# Minibinder replacements against a Photobacterium methyltransferase

The target was methylated-DNA--[protein]-cysteine S-methyltransferase from Photobacterium.

Target sequence: MYYDLINTELGLIYLQADDQGLKLITIASDGYQPPPCWIHHPEKLQEYTLQLKQYLSGQRQQFSLRLAPDGTAFQHQVWQAIQAIPYGETRTSQQLAAQLGNKQAHQAVALAKNVNPIPILIPCHRVICQNPRISCRFGLDLINLLRALEKGHIPPKLRPL

Starting binder: SNPFLDETEEEFRELVEDFSSEFLRDEIRYLRRMLRRQGGGDEYLEAMKRALVKELEEIEENQ

This is the structural model for those sequences.
């Protein structure tokens, strides 16, 4: 497993990949350390970190990156549906469930959305959780910042990286 | 500790109360793998996993 990290206005973001593609994005909390078995390899992650930086600066609206997350067959269907949501648009869990051909699966869609291994690149921030009792794994501040970015607001600069 | 995470666990128990034991087992297996891969420390995913495990145990006790 190879990784790199970038320092952003969202904090430290770790990206982990293998030869199949990107497996994980971790938006680090204080004191997070990657597993010791991960190999720091900026060259293997170069295209992923470049495009992520371009997106966060507002210069990029679409990614051309190979994603290879592990997941169940149903999770993959949900994540693919989420990836199809256009930049700057949103969908509800019910709309995604209907899109998958099963309106009654909206609770399972909400679950799959919240276990997303690759936030930002699988843009779960474009999914509206209509159940106010279900917390967002990545927090409302992150979600609102990403949605504002996609509406043409450039995130406030905190300090140069 | 985060008291928000106790509420999160309860929310997921309600979310998954109608899920099959087969689906719950697959989701729990996935969550265990994901937590190992990232090195642990994701309190949200831990609370979600606990909720699913408790729901599965309840289903199995009622069989």
């Amino acid at each position: 497993m190879y990784y790199d990290l970038i320092n952003t206005e969202l904090g430290l973001i770790y990206l982990q990949a293998d030869d199949q593609g990107l497996k994980l994005i971790t938006i680090a909390s204080d004191g997070y350390q990657p597993p010791p078995c991960w190999i720091h390899h900026p060259e293997k992650l170069q295209e992923y970190t470049l495009q992520l930086k371009q997106y966060l600066s507002g210069q990029r609206q679409q990614f051309s990156l190979r994603l290879a997350p592990d997941g169940t067959a149903f999770q993959h269907q949900v994540w693919q549906a989420i990836q199809a949501i256009p930049y700057g648009e949103t969908r509800t869990s019910q709309q995604l469930a209907a899109q998958l051909g099963n309106k009654q699966a909206h609770q399972a869609v909400a679950l799959a959305k919240n276990v997303n291994p690759i936030p930002i690149l699988i843009p779960c921030h474009r999914v509206i959780c209509q159940n106010p009792r279900i917390s967002c794994r990545f927090g409302l501040d992150l979600i609102n910042l990403l949605r504002a970015l996609e509406k043409g607001h450039i995130p406030p600069k905190l300090r140069p990286l | 500790s985060n008291p928000f995470l106790d509420e999160t666990e309860e929310e997921f128990r309600e979310l998954v109360e109608d899920f099959s034991s087969e689906f719950l087992r697959d989701e729990i297996r996935y969550l265990r793998r994901m937590l190992r891969r990232q090195g642990g420390g994701d309190e949200y995913l831990e609370a979600m996993k606990r909720a699913l495990v408790k729901e599965l145990e309840e289903i199995e006790e009622n069989q």

All structures and changes in binding described here were predicted, not measured.

## Step 1: methionine in place of Tyr30, glutamine in place of Tyr44

These two binder replacements were predicted to impair binding, so the starting design remained the running best. Tyr30, in helix 2, had packed against the target's Asp70, Gly71, Gln75, Trp79 and Val115 and hydrogen-bonded to the Val115 backbone; methionine reached only Gly71. In helix 3, Gln44 kept target Arg137 but lost Asn114 and Cys136. Losing either broad ring could have been costly.

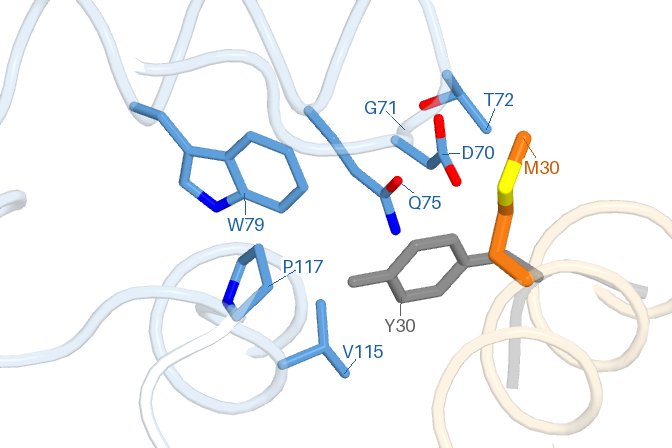
Methionine (orange) in place of binder Tyr30 (gray), with target residues including Gly71, Trp79 and Val115 in blue. Here and below, any dashes link polar atoms that lie close in one sampled model; the discussion ignores those that don't recur across predictions.

## Step 2: tyrosine in place of Phe4, isoleucine in place of Leu31

Predicted binding was essentially unchanged, and neither replacement was kept. Neither ring at loop position 4 held a steady contact, while Ile31 in helix 2 rested on target Val115 just as the similarly hydrophobic leucine had.

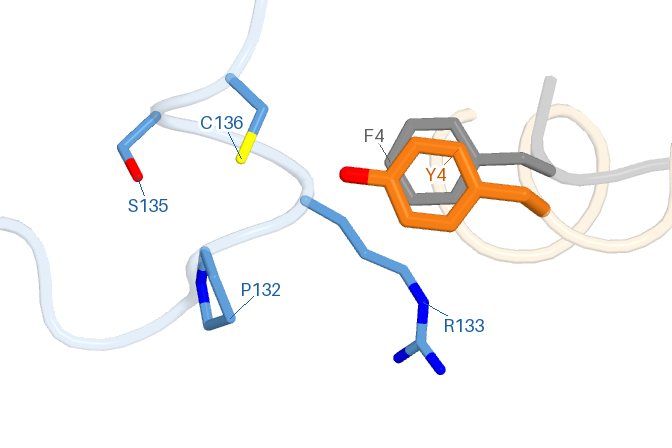
Tyrosine in place of binder Phe4, with target Arg133 and Ser135.

## Step 3: threonine in place of Arg37

The modelled interface neither improved nor deteriorated, so arginine stayed. From helix 2 it had packed on target Gln16 and formed a salt bridge with Asp70, but lay near the positive Lys23. Threonine only grazed target Leu24, Pro35 and Trp38. The lost attraction and relieved repulsion may have cancelled.

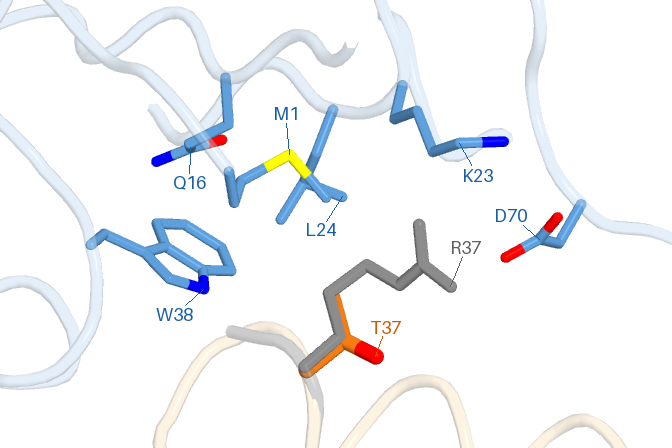
Threonine in place of binder Arg37, with target Gln16, Lys23 and Asp70.

## Step 4: phenylalanine in place of Leu15, leucine in place of Arg37

This design was predicted to bind more tightly and became the running best. In helix 1, Leu15 had touched target Gln107 and Leu111; phenylalanine packed on Gln107, Asn131 and Ile134, with a backbone hydrogen bond to Gln107. Leu37 traded arginine's charged contacts for a backbone hydrogen bond to target Trp38. The ring's longer reach plausibly helped, but neither replacement was tested alone.

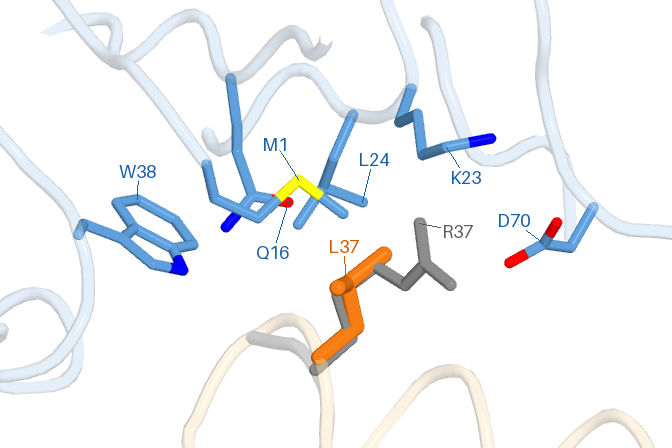
Leucine in place of binder Arg37, with target Lys23, Trp38 and Asp70.

## Step 5: asparagine in place of Leu45

Asparagine made no real difference to predicted binding and was not retained. This helix 3 position lost target Val115 but kept Arg137. Meanwhile, binder Phe15 picked up target Ala110 and Leu111, perhaps offsetting the losses.

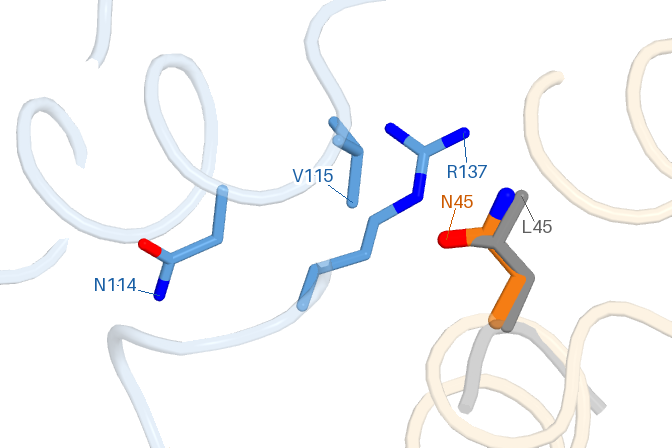
Asparagine in place of binder Leu45, with target Val115 and Arg137.

## Step 6: tyrosine in place of Phe4, aspartate in place of Phe15, leucine in place of Phe19

The modelled interface deteriorated, and all three were discarded. Asp15 kept the backbone hydrogen bond to target Gln107 but none of the ring's packing. Loop residue Phe19 had covered target Gln107, Ala108 and Leu111, whereas leucine only brushed the last two. Position 4 lost just a glancing contact with target Ser135, so uncovering the largely nonpolar patch seemed the likelier cause.

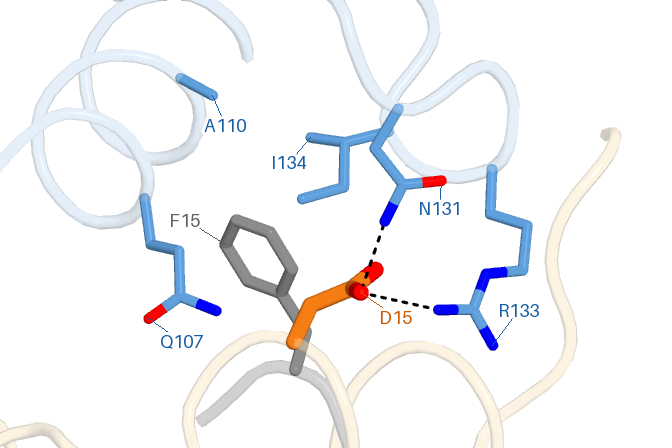
Aspartate in place of binder Phe15, with target Gln107, Asn131 and Ile134.

## Step 7: valine in place of Glu7

This single replacement was predicted to improve binding and was carried forward. Glutamate, in the binder's opening loop, had made no lasting contact. Valine packed on target Arg133, Ile134 and Ser135, although binder Glu11 lost its packing on Arg133. A compact hydrophobic group apparently suited Ile134 and the nonpolar stem of the arginine.

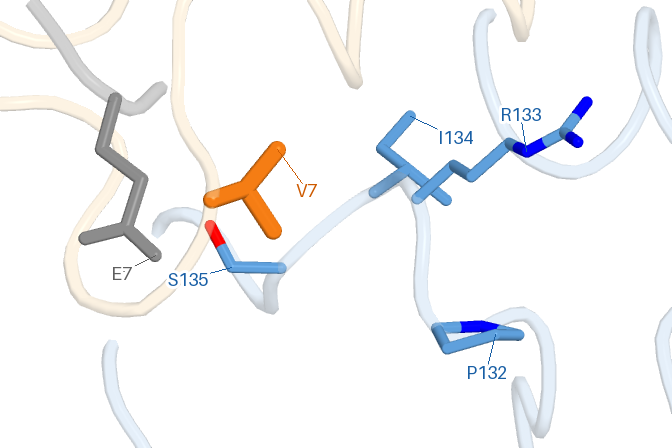
Valine in place of binder Glu7, with the old binder laid onto the new pose beside target Arg133, Ile134 and Ser135.

## Step 8: tryptophan in place of Val7, tyrosine in place of Phe12, phenylalanine in place of Glu27

The result was expected to be a much weaker binder and was dropped. Trp7 kept target Arg133 and Ile134 but lost Ser135. In helix 1, Tyr12 gave up phenylalanine's packing on target Leu111 and Ile134, possibly because its hydroxyl suited that greasy surface poorly. In helix 2, Phe27 added target Ala112 and Val115 to Leu111 but lost the hydrogen bond to Gln75. No one replacement could be singled out.

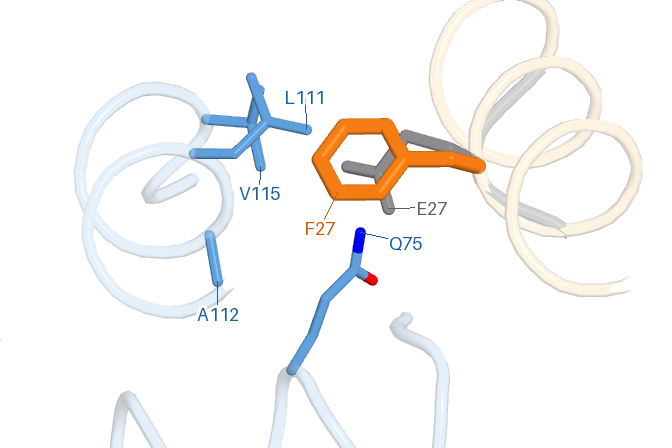
Phenylalanine in place of binder Glu27, with target Gln75, Leu111, Ala112 and Val115.

## Step 9: tyrosine in place of Gln38, histidine in place of Asp42

Predicted binding became far weaker, leaving the running best unchanged. Gln38, in helix 2, had packed on target Leu24 and Thr26, with a backbone hydrogen bond to Tyr32. Tyrosine instead lay against Gln16, Lys23 and Leu24 and hydrogen-bonded to Asp70, while binder Tyr30 lost its bond to target Val115. In the following loop, histidine could not reproduce aspartate's salt bridge with target Arg137.

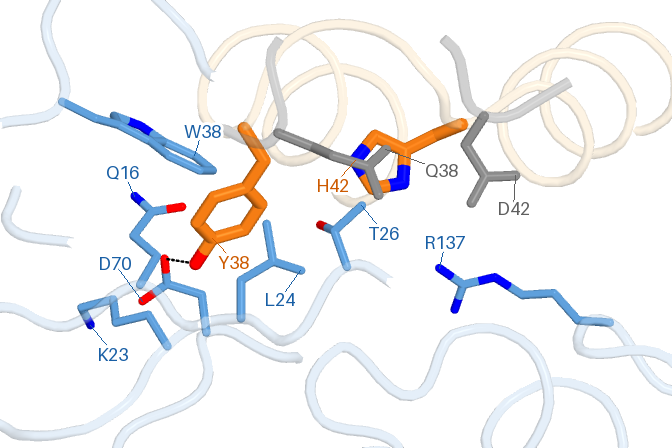
Tyrosine and histidine in place of binder Gln38 and Asp42, with target Leu24, Asp70 and Arg137.

## Step 10: aspartate in place of Glu11, tyrosine in place of Gln38

The modelled interface deteriorated sharply, and the pair was set aside. In helix 1, Asp11 formed a salt bridge with target Arg133, which glutamate had only skimmed, and Tyr38 again bonded to target Asp70. However, the binder shifted: its Val7 lost target Arg133, and its Tyr30 lost packing on Asp70 and Trp79. The new polar contacts apparently did not compensate.

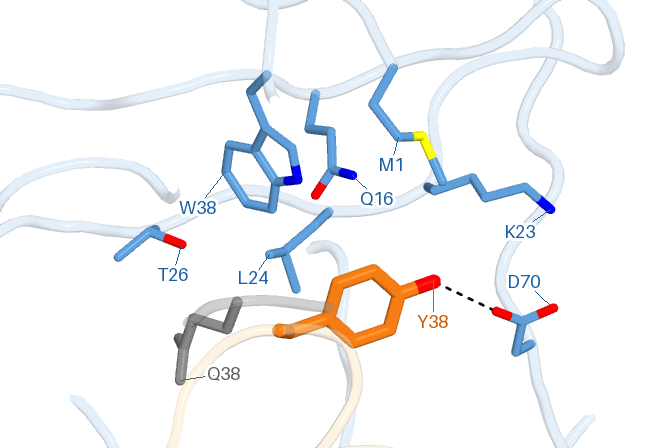
Tyrosine in place of binder Gln38, with target Gln16, Leu24, Trp38 and Asp70.

## Step 11: leucine in place of Tyr30, asparagine in place of Arg33, glutamate in place of Asp42

This variant was predicted to bind much more weakly and was rejected. It could not be placed reliably on the target, so its contacts were unknown. The replacements removed Tyr30's ring and helix 2 residue Arg33's salt bridge with target Asp70, and lengthened the acid that had paired with target Arg137. Any of these might have mattered.

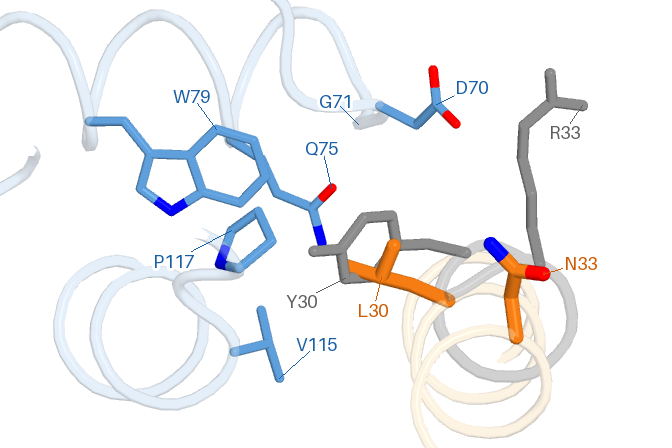
Leucine and asparagine in place of binder Tyr30 and Arg33, with target Asp70, Trp79 and Val115.

## Step 12: tyrosine in place of Gln38

Alone, this replacement was predicted to impair binding, so glutamine stayed. Tyrosine packed on target Gln16, Leu24 and Trp38 and bonded to Asp70, but lost Thr26 and Tyr32. Binder Tyr30, Leu31 and Met34 lost packing on target Asp70, Val115 and Pro117, respectively. The ring seemed to unseat helix 2, which probably contributed to the larger declines in steps 9 and 10.

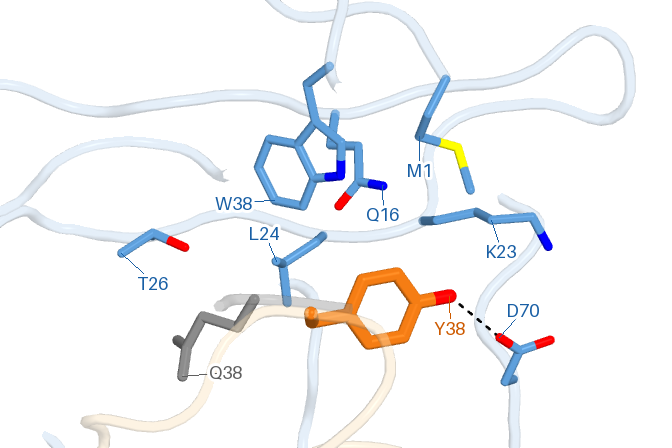
Tyrosine in place of binder Gln38, with target Leu24, Thr26, Trp38 and Asp70.

## Step 13: valine in place of Glu27, methionine in place of Gln38

The modelled interface held about level, and neither replacement was adopted. Val27 kept target Leu111 without the hydrogen bond to Gln75, suggesting that bond was dispensable. Met38 lost packing on target Leu24 and Thr26 but preserved the backbone bond to Tyr32. A flexible chain seemed easier to accommodate there than a ring.

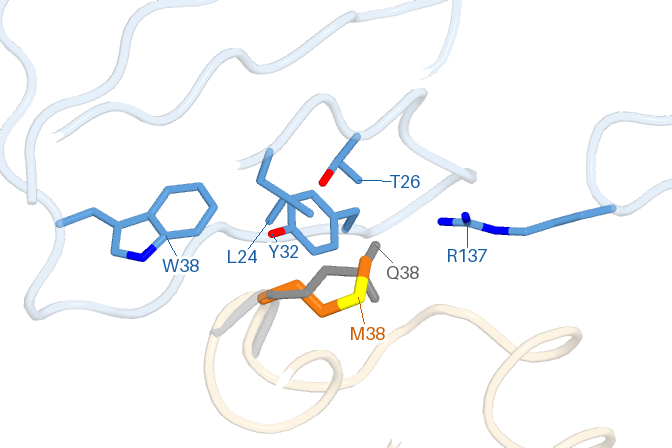
Methionine in place of binder Gln38, with target Leu24, Thr26 and Tyr32.

## Step 14: tryptophan in place of Tyr30, glutamate in place of Gly39, tyrosine in place of Leu45

Together these were expected to give a stronger binder, which became the running best. Trp30 kept packing on target Gly71, Gln75, Trp79 and Val115, added Thr72, and hydrogen-bonded to Gln75 and the Asp70 backbone. Tyr45 retained leucine's contacts with target Val115 and Arg137 and took over Tyr30's bond to the Val115 backbone. Loop residue Glu39 packed on target Pro35, which glycine had hardly reached, and binder Leu5 gained backbone bonding with target Ser135. Rings that both pack and donate hydrogen bonds plausibly helped, though their shares were not separated.

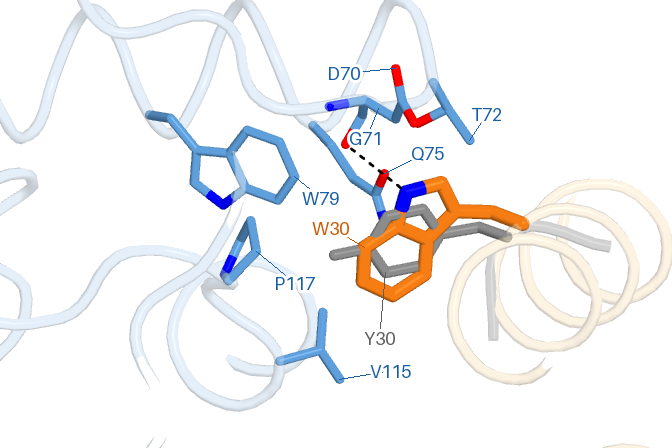
Tryptophan in place of binder Tyr30, with target Asp70, Thr72, Gln75, Trp79 and Val115.

## Step 15: tyrosine in place of Phe15, aspartate in place of Tyr45

Binding was predicted to weaken drastically, and both were discarded. No dependable binding position emerged. Phe15 had covered target Gln107, Ala110, Leu111 and Ile134, and Tyr45 had covered Val115 and Arg137. Since asparagine had earlier been tolerated at position 45, aspartate's charge was a possible culprit beyond the lost ring, despite the nearby arginine.

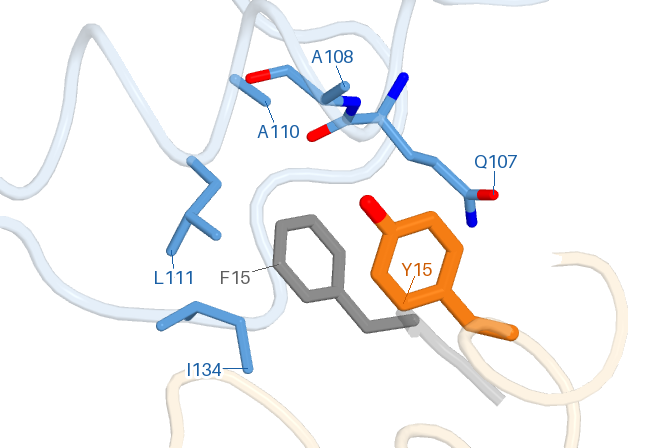
Tyrosine in place of binder Phe15, with the variant laid onto the earlier pose beside target Gln107, Leu111 and Ile134.

## Step 16: tyrosine in place of Phe15, aspartate in place of Gly41

The modelled interface deteriorated, so the running best stood. Tyr15 hydrogen-bonded to target Asn114 and the Ala110 and Leu111 backbones, but left Gln107, and binder Leu5 lost its bonds to target Ser135. Loop position 41 remained at the fringe, near target Tyr32. Burying a hydroxyl may have cost more than its bonds returned, although aspartate could also have restricted the glycine loop.

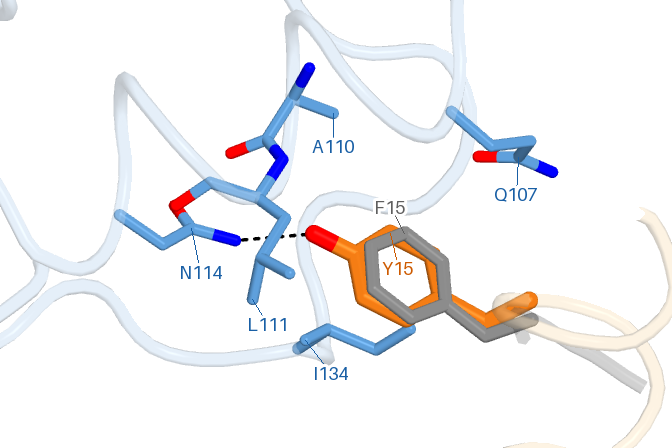
Tyrosine in place of binder Phe15, with target Ala110, Leu111 and Asn114.

## What the predictions favor for this target

The best design came from step 14 and was predicted to bind far more tightly than the start. It carried Val7, Phe15, Trp30, Leu37, Glu39 and Tyr45.

Final binder: SNPFLDVTEEEFREFVEDFSSEFLRDEIRWLRRMLRLQEGGDEYYEAMKRALVKELEEIEENQ

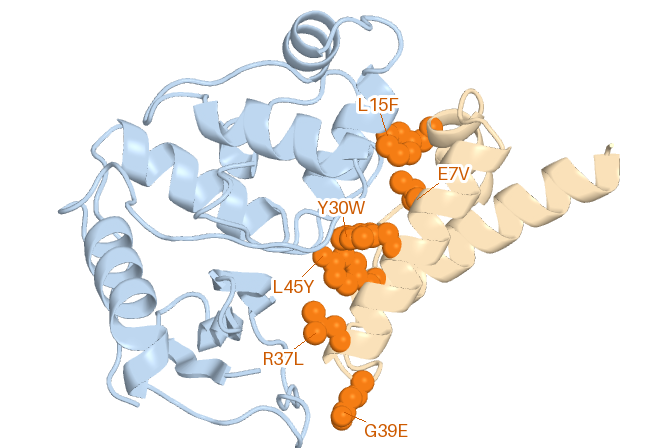
The final complex, with the target pale blue, the binder pale orange and side chains differing from the start as orange spheres.

The predictions favored hydrophobic cover over the target's Gln107, Ala108, Leu111 and Ile134, supplied by binder phenylalanines at 12, 15 and 19. A compact valine at 7 extended this to target Arg133 and was the only improvement traced to a single replacement. At binder position 30, they favored a large hydrogen-bonding aromatic against target Gln75, Trp79 and Val115. Around target Arg137, the best design used tyrosines at 44 and 45 and a salt bridge from Asp42.

Binder positions 4, 31 and 37 looked more tolerant. The clearest thing to avoid was tyrosine at 38. Predicted binding also fell in combinations with tyrosine at 12 or 15, aspartate at 15 or 45, a nonaromatic residue at 30, or a replacement for Asp42. New hydrogen bonds or salt bridges did not ensure better predicted binding when established packing was lost.